# Changing a nanobody against immunity protein Imm1

Our target is immunity protein Imm1 from Bacillota, or possibly one domain of it. The site is an acidic surface of strands, loops and a little helix, broken by hydrophobic side chains.

Target sequence: MFINDLNCCHEYSDYEEYEQQIRQILYAGQDNEIHLYHEESTDDPCTLSILVKGRQAVVNYFSEDNEEIFASIGDLGREDDFRWQIGGNDYSVAGYQILSIEKALQCASAFFHTQEKPSCIEWEEL

Starting nanobody: QVQLVESGGGLVQAGGSLRLSCAASGSNFGLGIYGWYRQAPGKERELVAAILASSSLTYYADSVKGRFTISRDNAKNTVYLQMNSLKPEDTAVYYCAARTALSREPYWGQGTQVTVSS

Folding the sequences together gives this model.
């Protein structure tokens, strides 16, 4: 499993090392953009992407070759919208898409084991 | 374009029940979040209930929790609001709204009047 964030890209084959690194990134209190994928040999592997803003996250799942794209669903009652600036990019974020960093960690953990769209949250197809 | 048509409003006695329907038509219909909003005279429009189009995930405002139930019939492309134990303060125009990840601005229905007499 590759972890590619705004700082570096490393491969982790051990789950405990992977989980520890993701936890460190999510709890660092720094804004970040994280891409998680298993296969470096394909141009567009199945990817879990995490935007981090403070203690909040938005998670996207990309199927192989970007054939299907999903956005996280958090609290449907959260109607506000945000503009997040992360790594020099602007992101439009709906309040209902936002997860806790704890939930984002659960998504990253599930993705390591299954290499599929995490089932621990609800998703909206894009 | 998504088009939304509400029905099922009317006059009901306090403690009564009504079922609102929102028939939706157009593209991207299986993707998004459907909500029921209400607006009483002189008040802001408020979210009452929401349902994710692809699952059973729901939201309810505290003022209606346990009395109202949102549901969806995928075969009919229709969202429902079952309103039980109605109170005079539930009197409002009820609007169906839909949004998708591609369009953050909601599509609104025309509204249906609900009046609860004491």
């Amino acid at each position: 499993m590759f972890i590619n964030d705004l700082n570096c890209c490393h491969e982790y084959s051990d789950y405990e090392e992977y989980e520890q690194q993701i936890r460190q990134i999510l709890y660092a209190g720094q804004d970040n953009e994280i891409h998680l994928y298993h296969e470096e040999s394909t141009d567009d592997p199945c990817t879990l992407s995490i935007l981090v803003k403070g203690r909040q996250a938005v998670v996207n799942y990309f199927s192989e070759d970007n054939e299907e794209i999903f956005a996280s669903i958090g609290d449907l009652g959260r109607e506000d919208d945000f503009r997040w600036q992360i790594g020099g990019n602007d992101y439009s974020v709906a309040g209902y898409q936002i997860l806790s960093i704890e939930k984002a960690l659960q998504c990253a953990s599930a993705f390591f084991h299954t290499q599929e769209k995490p089932s621990c949250i609800e998703w909206e197809e894009l | 374009q998504v088009q939304l048509v509400e029905s099922g409003g009317g006059l009901v006695q306090a403690g009564g029940s009504l079922r609102l329907s929102c028939a939706a038509s157009g593209s991207n219909f299986g993707l998004g979040i459907y909500g029921w909003y209400r607006q009483a005279p002189g008040k802001e429009r408020e979210l009452v209930a929401a349902i994710l189009a692809s699952s059973s995930l729901t939201y309810y405002a505290d003022s209606v929790k346990g009395r109202f139930t949102i549901s969806r019939d995928n075969a009919k492309n229709t969202v429902y609001l079952q309103m039980n134990s109605l109170k005079p303060e539930d009197t409002a125009v009820y609007y169906c709204a839909a949004r998708t990840a591609l369009s953050r601005e909601p599509y609104w229905g025309q509204g249906t009047q609900v009046t609860v007499s004491s």

Every structure here is predicted, and every verdict on binding is computed from those structures, not measured.

Initially, the binder's Ile33, Leu57 and Tyr59 surround target Leu76, while framework Tyr37 and Leu47 meet target Glu79. Each mutant is made from the incumbent, the best design so far. Changed residues are always the binder's, and the partners they touch are the target's.

## Ala55 and Lys104

Ser55 hydrogen-bonds to Glu122, and Arg104 to Gln97. Would alanine in place of Ser55 and lysine in place of Arg104 be preferred? No, the incumbent is predicted to bind far better. The mutant cannot be placed reliably, so contacts offer no explanation.

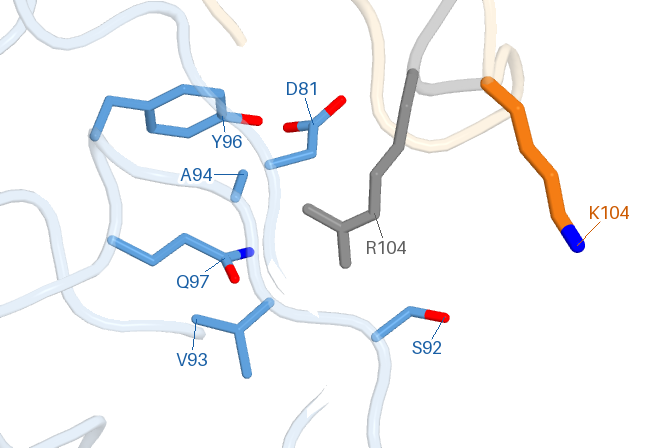
Lysine (orange) in place of Arg104 (gray), overlaid on the earlier pose near target Gln97 (blue). Here and below, any dashes link polar atoms that lie close in one sampled model; only those that persist from model to model count as bonds in the text.

## Tyr57 and Val99

Leu57 rests against Leu76 and Glu122, and Arg99 against Tyr96. Do tyrosine in place of Leu57 and valine in place of Arg99 outperform the incumbent? No, they badly underperform in prediction. With no trustworthy pose, neither can be singled out.

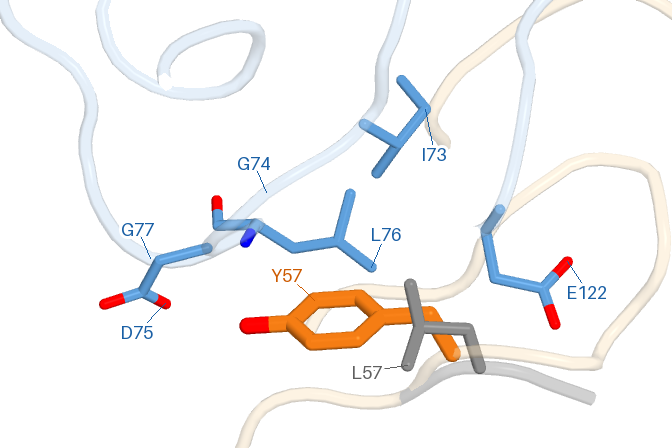
Tyrosine in place of Leu57, overlaid near target Leu76 and Glu122.

## Tyr52, Arg59 and Thr104

Leu52 touches Ile73, Tyr59 covers Leu76 and Gly77, and Arg104 reaches Gln97. What happens with tyrosine in place of Leu52, arginine in place of Tyr59 and threonine in place of Arg104? Predicted binding decreases sharply, and the new contacts are uncertain.

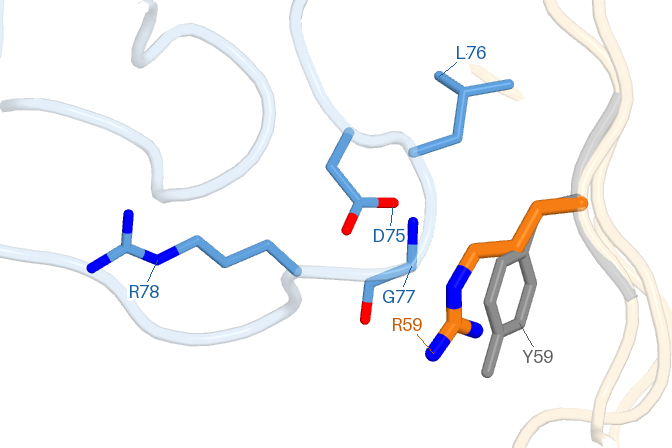
Arginine in place of Tyr59, overlaid near target Leu76 and Gly77.

## Pro32, Asn33 and Arg59

Gly32 grazes Glu124, Ile33 meets Leu76 and Tyr96, and Tyr59 shares Leu76. How do proline in place of Gly32, asparagine in place of Ile33 and arginine in place of Tyr59 change affinity? They are expected to lower it greatly. No dependable complex emerges, though polar replacements may suit hydrophobic Leu76 poorly.

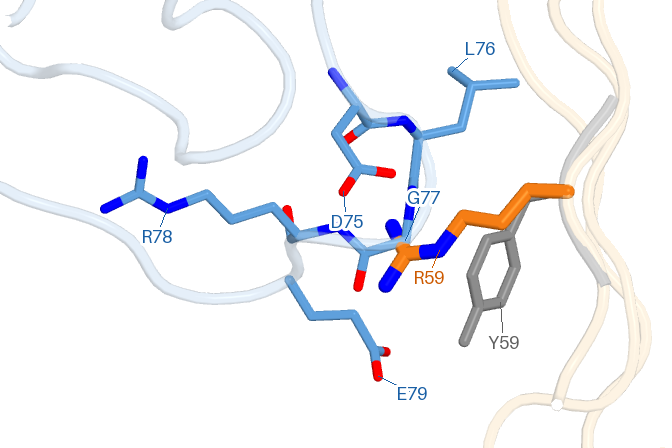
Arginine in place of Tyr59, overlaid beside target Asp75 through Glu79.

## Lys32, Trp51 and Arg57

Gly32 brushes Glu124 and Ile51 brushes Leu76, while Leu57 lies against Leu76 and Glu122. Do lysine in place of Gly32, tryptophan in place of Ile51 and arginine in place of Leu57 do anything? Yes, modelled binding weakens severely. Crowding is possible, but the pose is unresolved.

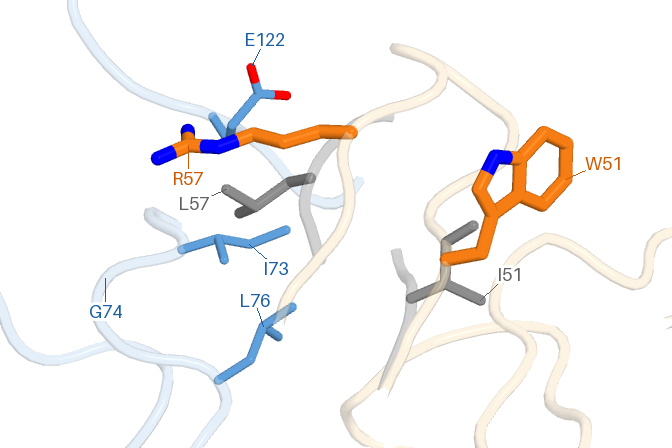
Arginine in place of Leu57 and tryptophan in place of Ile51, with target Leu76 and Glu122.

## Tyr55 and Asn100

Ser55 bonds to Glu122, and Thr100 skims Tyr96 and Glu124. Do tyrosine in place of Ser55 and asparagine in place of Thr100 compromise binding? Yes, heavily, the prediction says, with no reliable structure to show why.

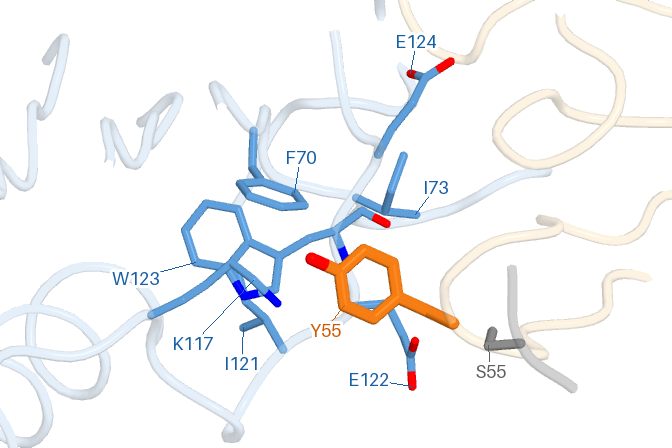
Tyrosine in place of Ser55, overlaid near target Glu122 and Trp123.

## Ala32 and Leu33

Gly32 hardly reaches Glu124, while Ile33 sits against Leu76 and Tyr96. Would alanine in place of Gly32 and leucine in place of Ile33 be preferred? No, computed binding strongly favors the incumbent. The mutant's placement is uncertain; perhaps this stretch of CDR1 is sensitive to shape.

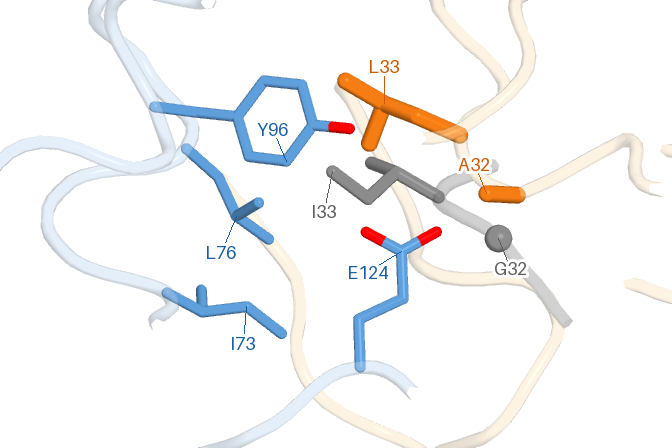
Leucine in place of Ile33 and alanine in place of Gly32, with target Leu76, Tyr96 and Glu124.

## Arg31 and Ser100

Leu31 only grazes Glu125, as Thr100 does Tyr96 and Glu124. Do arginine in place of Leu31 and serine in place of Thr100 outperform the incumbent? Yes, by a wide predicted margin, and both are carried forward.

Arg31 lies along Glu125 and Leu126, forming a salt bridge with the first and a hydrogen bond to the second's backbone. Ser100 remains peripheral. Elsewhere, binder Ala50 gains Leu76, Leu52 gains Glu124, and Ala101's backbone bonds to Tyr96, while Ser55 loses its bond. A positive charge at the target's acidic end probably explains the gain, although neither change is tested alone.

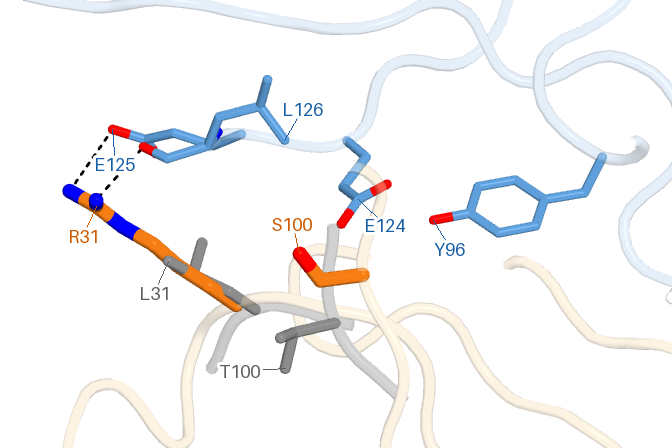
Arginine in place of Leu31 and serine in place of Thr100, with target Tyr96, Glu125 and Leu126.

## Ile31 and Arg55

Arg31 now holds Glu125 and Leu126, and Ser55 just brushes Glu122. What happens with isoleucine in place of Arg31 and arginine in place of Ser55? Predicted binding falls steeply. Neither newcomer keeps a partner, and binder Arg99 loses its bond to Glu79's backbone. The missing salt bridge at position 31 plausibly contributes.

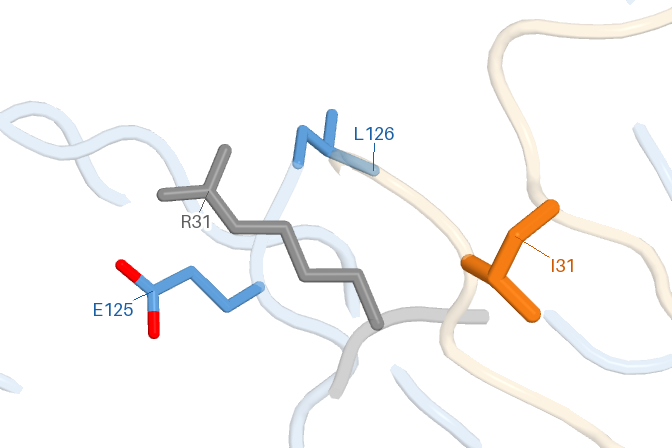
Isoleucine in place of Arg31, with target Glu125 and Leu126.

## Val33, Gly56 and Gly57

Ile33 touches Leu76 and Tyr96, Ser56 has no regular partner, and Leu57 touches Leu76 and Glu122. How do valine in place of Ile33 and glycine in place of both Ser56 and Leu57 change affinity? They are predicted to lower it. Val33 keeps both partners, but Gly57 merely skims Leu76, suggesting that the missing side chain matters.

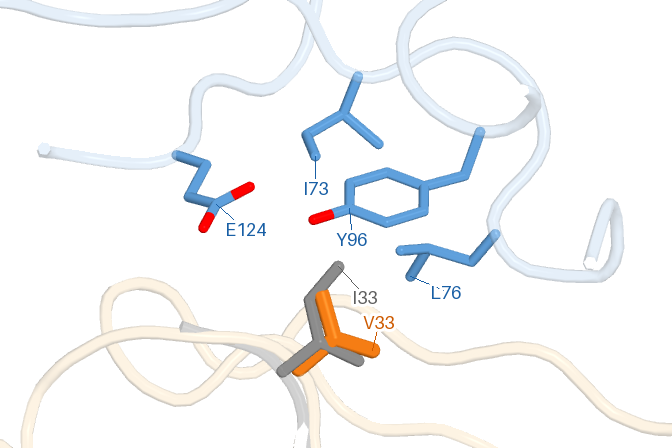
Valine in place of Ile33, with target Leu76 and Tyr96.

## Ser58, Lys99 and Phe102

Thr58 grazes Leu76, and Leu102 meets Leu126. Arg99 now salt-bridges Asp81, bonds to Glu79's backbone and leans on Tyr96. Do serine in place of Thr58, lysine in place of Arg99 and phenylalanine in place of Leu102 matter? Yes, modelled binding weakens greatly. Ser58 and Phe102 keep the old partners, and Lys99 retains Tyr96 but moves its salt bridge to Glu79. Lysine's single amine may be unable to reproduce arginine's branched bonding.

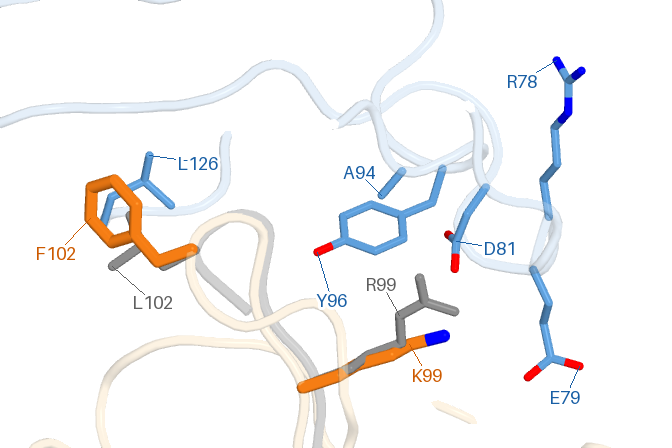
Lysine in place of Arg99 and phenylalanine in place of Leu102, with target Glu79, Asp81 and Leu126.

## Phe50, Lys55 and Asn99

Ala50 meets Leu76, Ser55 brushes Glu122, and Arg99 holds Glu79, Asp81 and Tyr96. Do phenylalanine in place of Ala50, lysine in place of Ser55 and asparagine in place of Arg99 compromise binding? Yes, severely in prediction. No credible pose results; losing arginine may contribute.

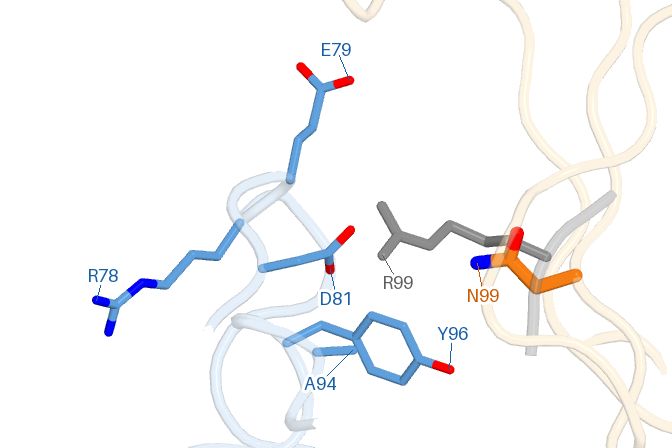
Asparagine in place of Arg99, overlaid near target Glu79, Asp81 and Tyr96.

## Tyr50, Lys100 and Leu104

Ala50 rests on Leu76, Ser100 skims Tyr96 and Glu124, and Arg104 now grazes Asp81 and Ser92. Would tyrosine in place of Ala50, lysine in place of Ser100 and leucine in place of Arg104 be preferred? No, the incumbent is expected to bind far better. The complex is too uncertain to assign blame.

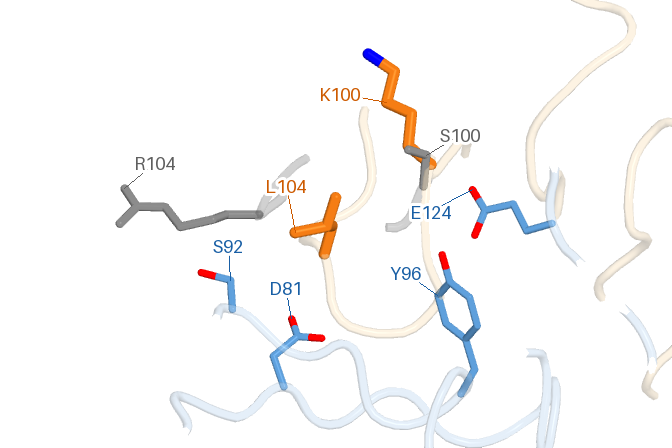
Lysine in place of Ser100 and leucine in place of Arg104, overlaid near target Asp81, Ser92 and Tyr96.

## His52 and His99

Leu52 touches Ile73 and Glu124, while Arg99 engages Glu79, Asp81 and Tyr96. Does histidine in place of both Leu52 and Arg99 outperform the incumbent? No, predicted binding is far poorer. The pose is unreliable, but short, mostly neutral histidine seems a poor substitute for arginine.

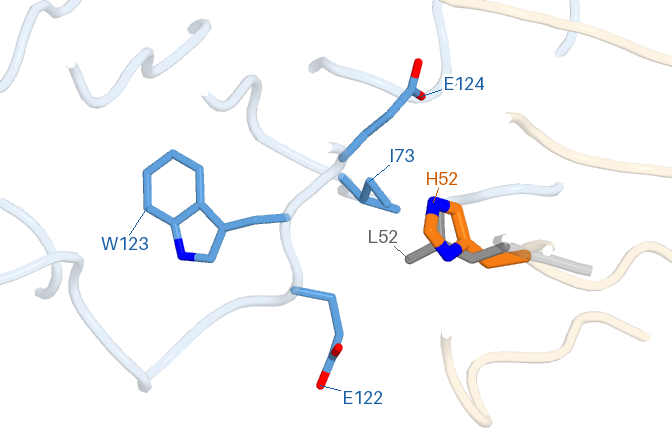
Histidine in place of Leu52, with target Ile73 and Glu124.

## Gly55, Asn56 and Leu104

Ser55 brushes Glu122, Ser56 lacks a partner, and Arg104 scarcely reaches Asp81 and Ser92. What happens with glycine in place of Ser55, asparagine in place of Ser56 and leucine in place of Arg104? Predicted binding increases, and this mutant becomes the incumbent.

Gly55 and Asn56 make no lasting contact, whereas Leu104 settles against Asp81, Ser92, Val93 and Ala94. A compact hydrophobic side chain probably suits this strand surface, though the CDR2 changes may help too. Leucine's earlier failure therefore likely reflects its companions.

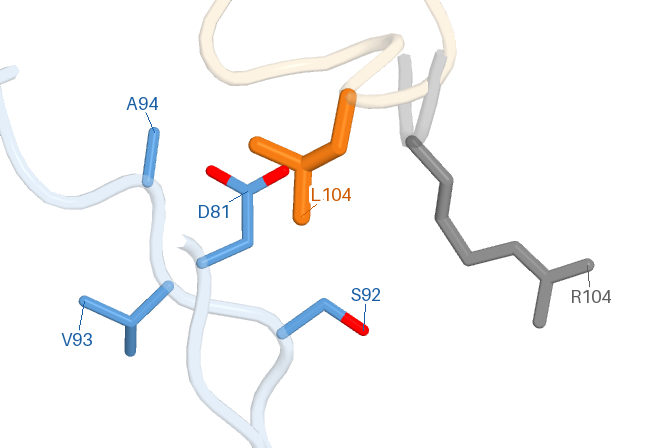
Leucine in place of Arg104, with target Asp81, Ser92, Val93 and Ala94.

## Val33, Gly54 and Ser57

Ile33 meets Leu76 and Tyr96, Ser54 is unengaged, and Leu57 spans Ile73, Leu76 and Glu122. How do valine in place of Ile33, glycine in place of Ser54 and serine in place of Leu57 change affinity? They are predicted to leave it about unchanged, so the incumbent stays. Val33 keeps its partners, Gly54 has none, and Ser57 retains Glu122. A new bond from binder Asn56's backbone to Glu122 may offset the lost packing.

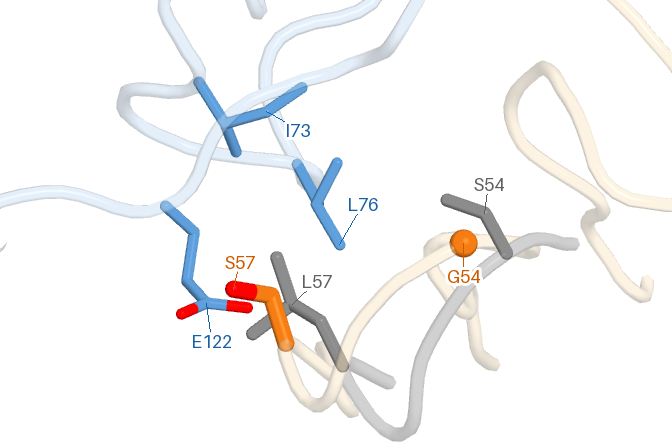
Serine in place of Leu57 and glycine in place of Ser54, with target Ile73, Leu76 and Glu122.

## Val33, Gly57 and Arg103

Ile33 and Leu57 still flank Leu76, and Ser103 has no stable partner. Do valine in place of Ile33, glycine in place of Leu57 and arginine in place of Ser103 compromise binding? Yes, computed binding declines. Val33 preserves its contacts, Arg103 finds none, and Gly57 only grazes Leu76, again the likeliest cost.

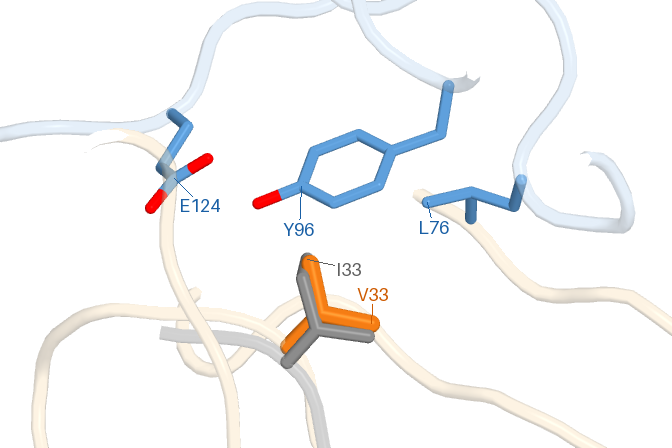
Valine in place of Ile33, with target Leu76, Tyr96 and Glu124.

## Asn31 and Met99

Arg31 salt-bridges Glu125, and Arg99 salt-bridges Asp81. Do asparagine in place of Arg31 and methionine in place of Arg99 do anything? Yes, predicted binding weakens drastically. Asn31 just brushes Glu125, and Met99 brushes Glu124. Losing both charge pairs is the probable cause.

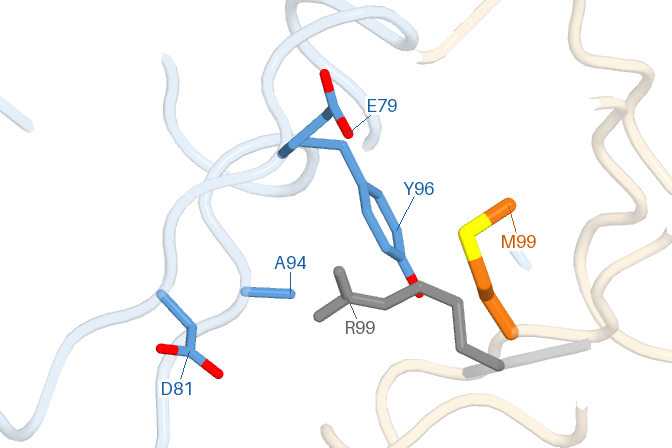
Methionine in place of Arg99, with target Glu79, Asp81 and Tyr96.

## What Imm1 wants from a binder

The best design carries Arg31, Gly55, Asn56, Ser100 and Leu104. It is predicted to bind far better than the start, with a confidently modelled interface.

Final sequence: QVQLVESGGGLVQAGGSLRLSCAASGSNFGRGIYGWYRQAPGKERELVAAILASGNLTYYADSVKGRFTISRDNAKNTVYLQMNSLKPEDTAVYYCAARSALSLEPYWGQGTQVTVSS

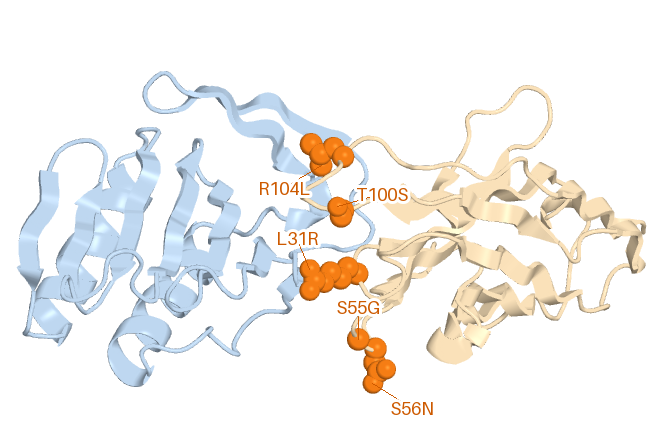
The final complex, with the target pale blue, the binder pale orange and changed side chains as orange spheres.

The predictions favor arginines at binder positions 31 and 99, facing target Glu125 and Asp81. They also favor hydrophobic cover for target Ile73 and Leu76, supplied by binder Ile33, Ala50, Leu52, Leu57 and Tyr59, and leucine at 104 against target Ser92 through Ala94. Binder Tyr37 and Ala101's backbone add hydrogen bonds. Valine at 33 and serine at 57 appear tolerable in one combination.

Since changes always come in groups, the cautions are inferences: avoid replacing either arginine, putting glycine at 57, or enlarging positions 32, 50 and 55. Even on this acidic surface, positive charge appears useful only where it reaches a partner.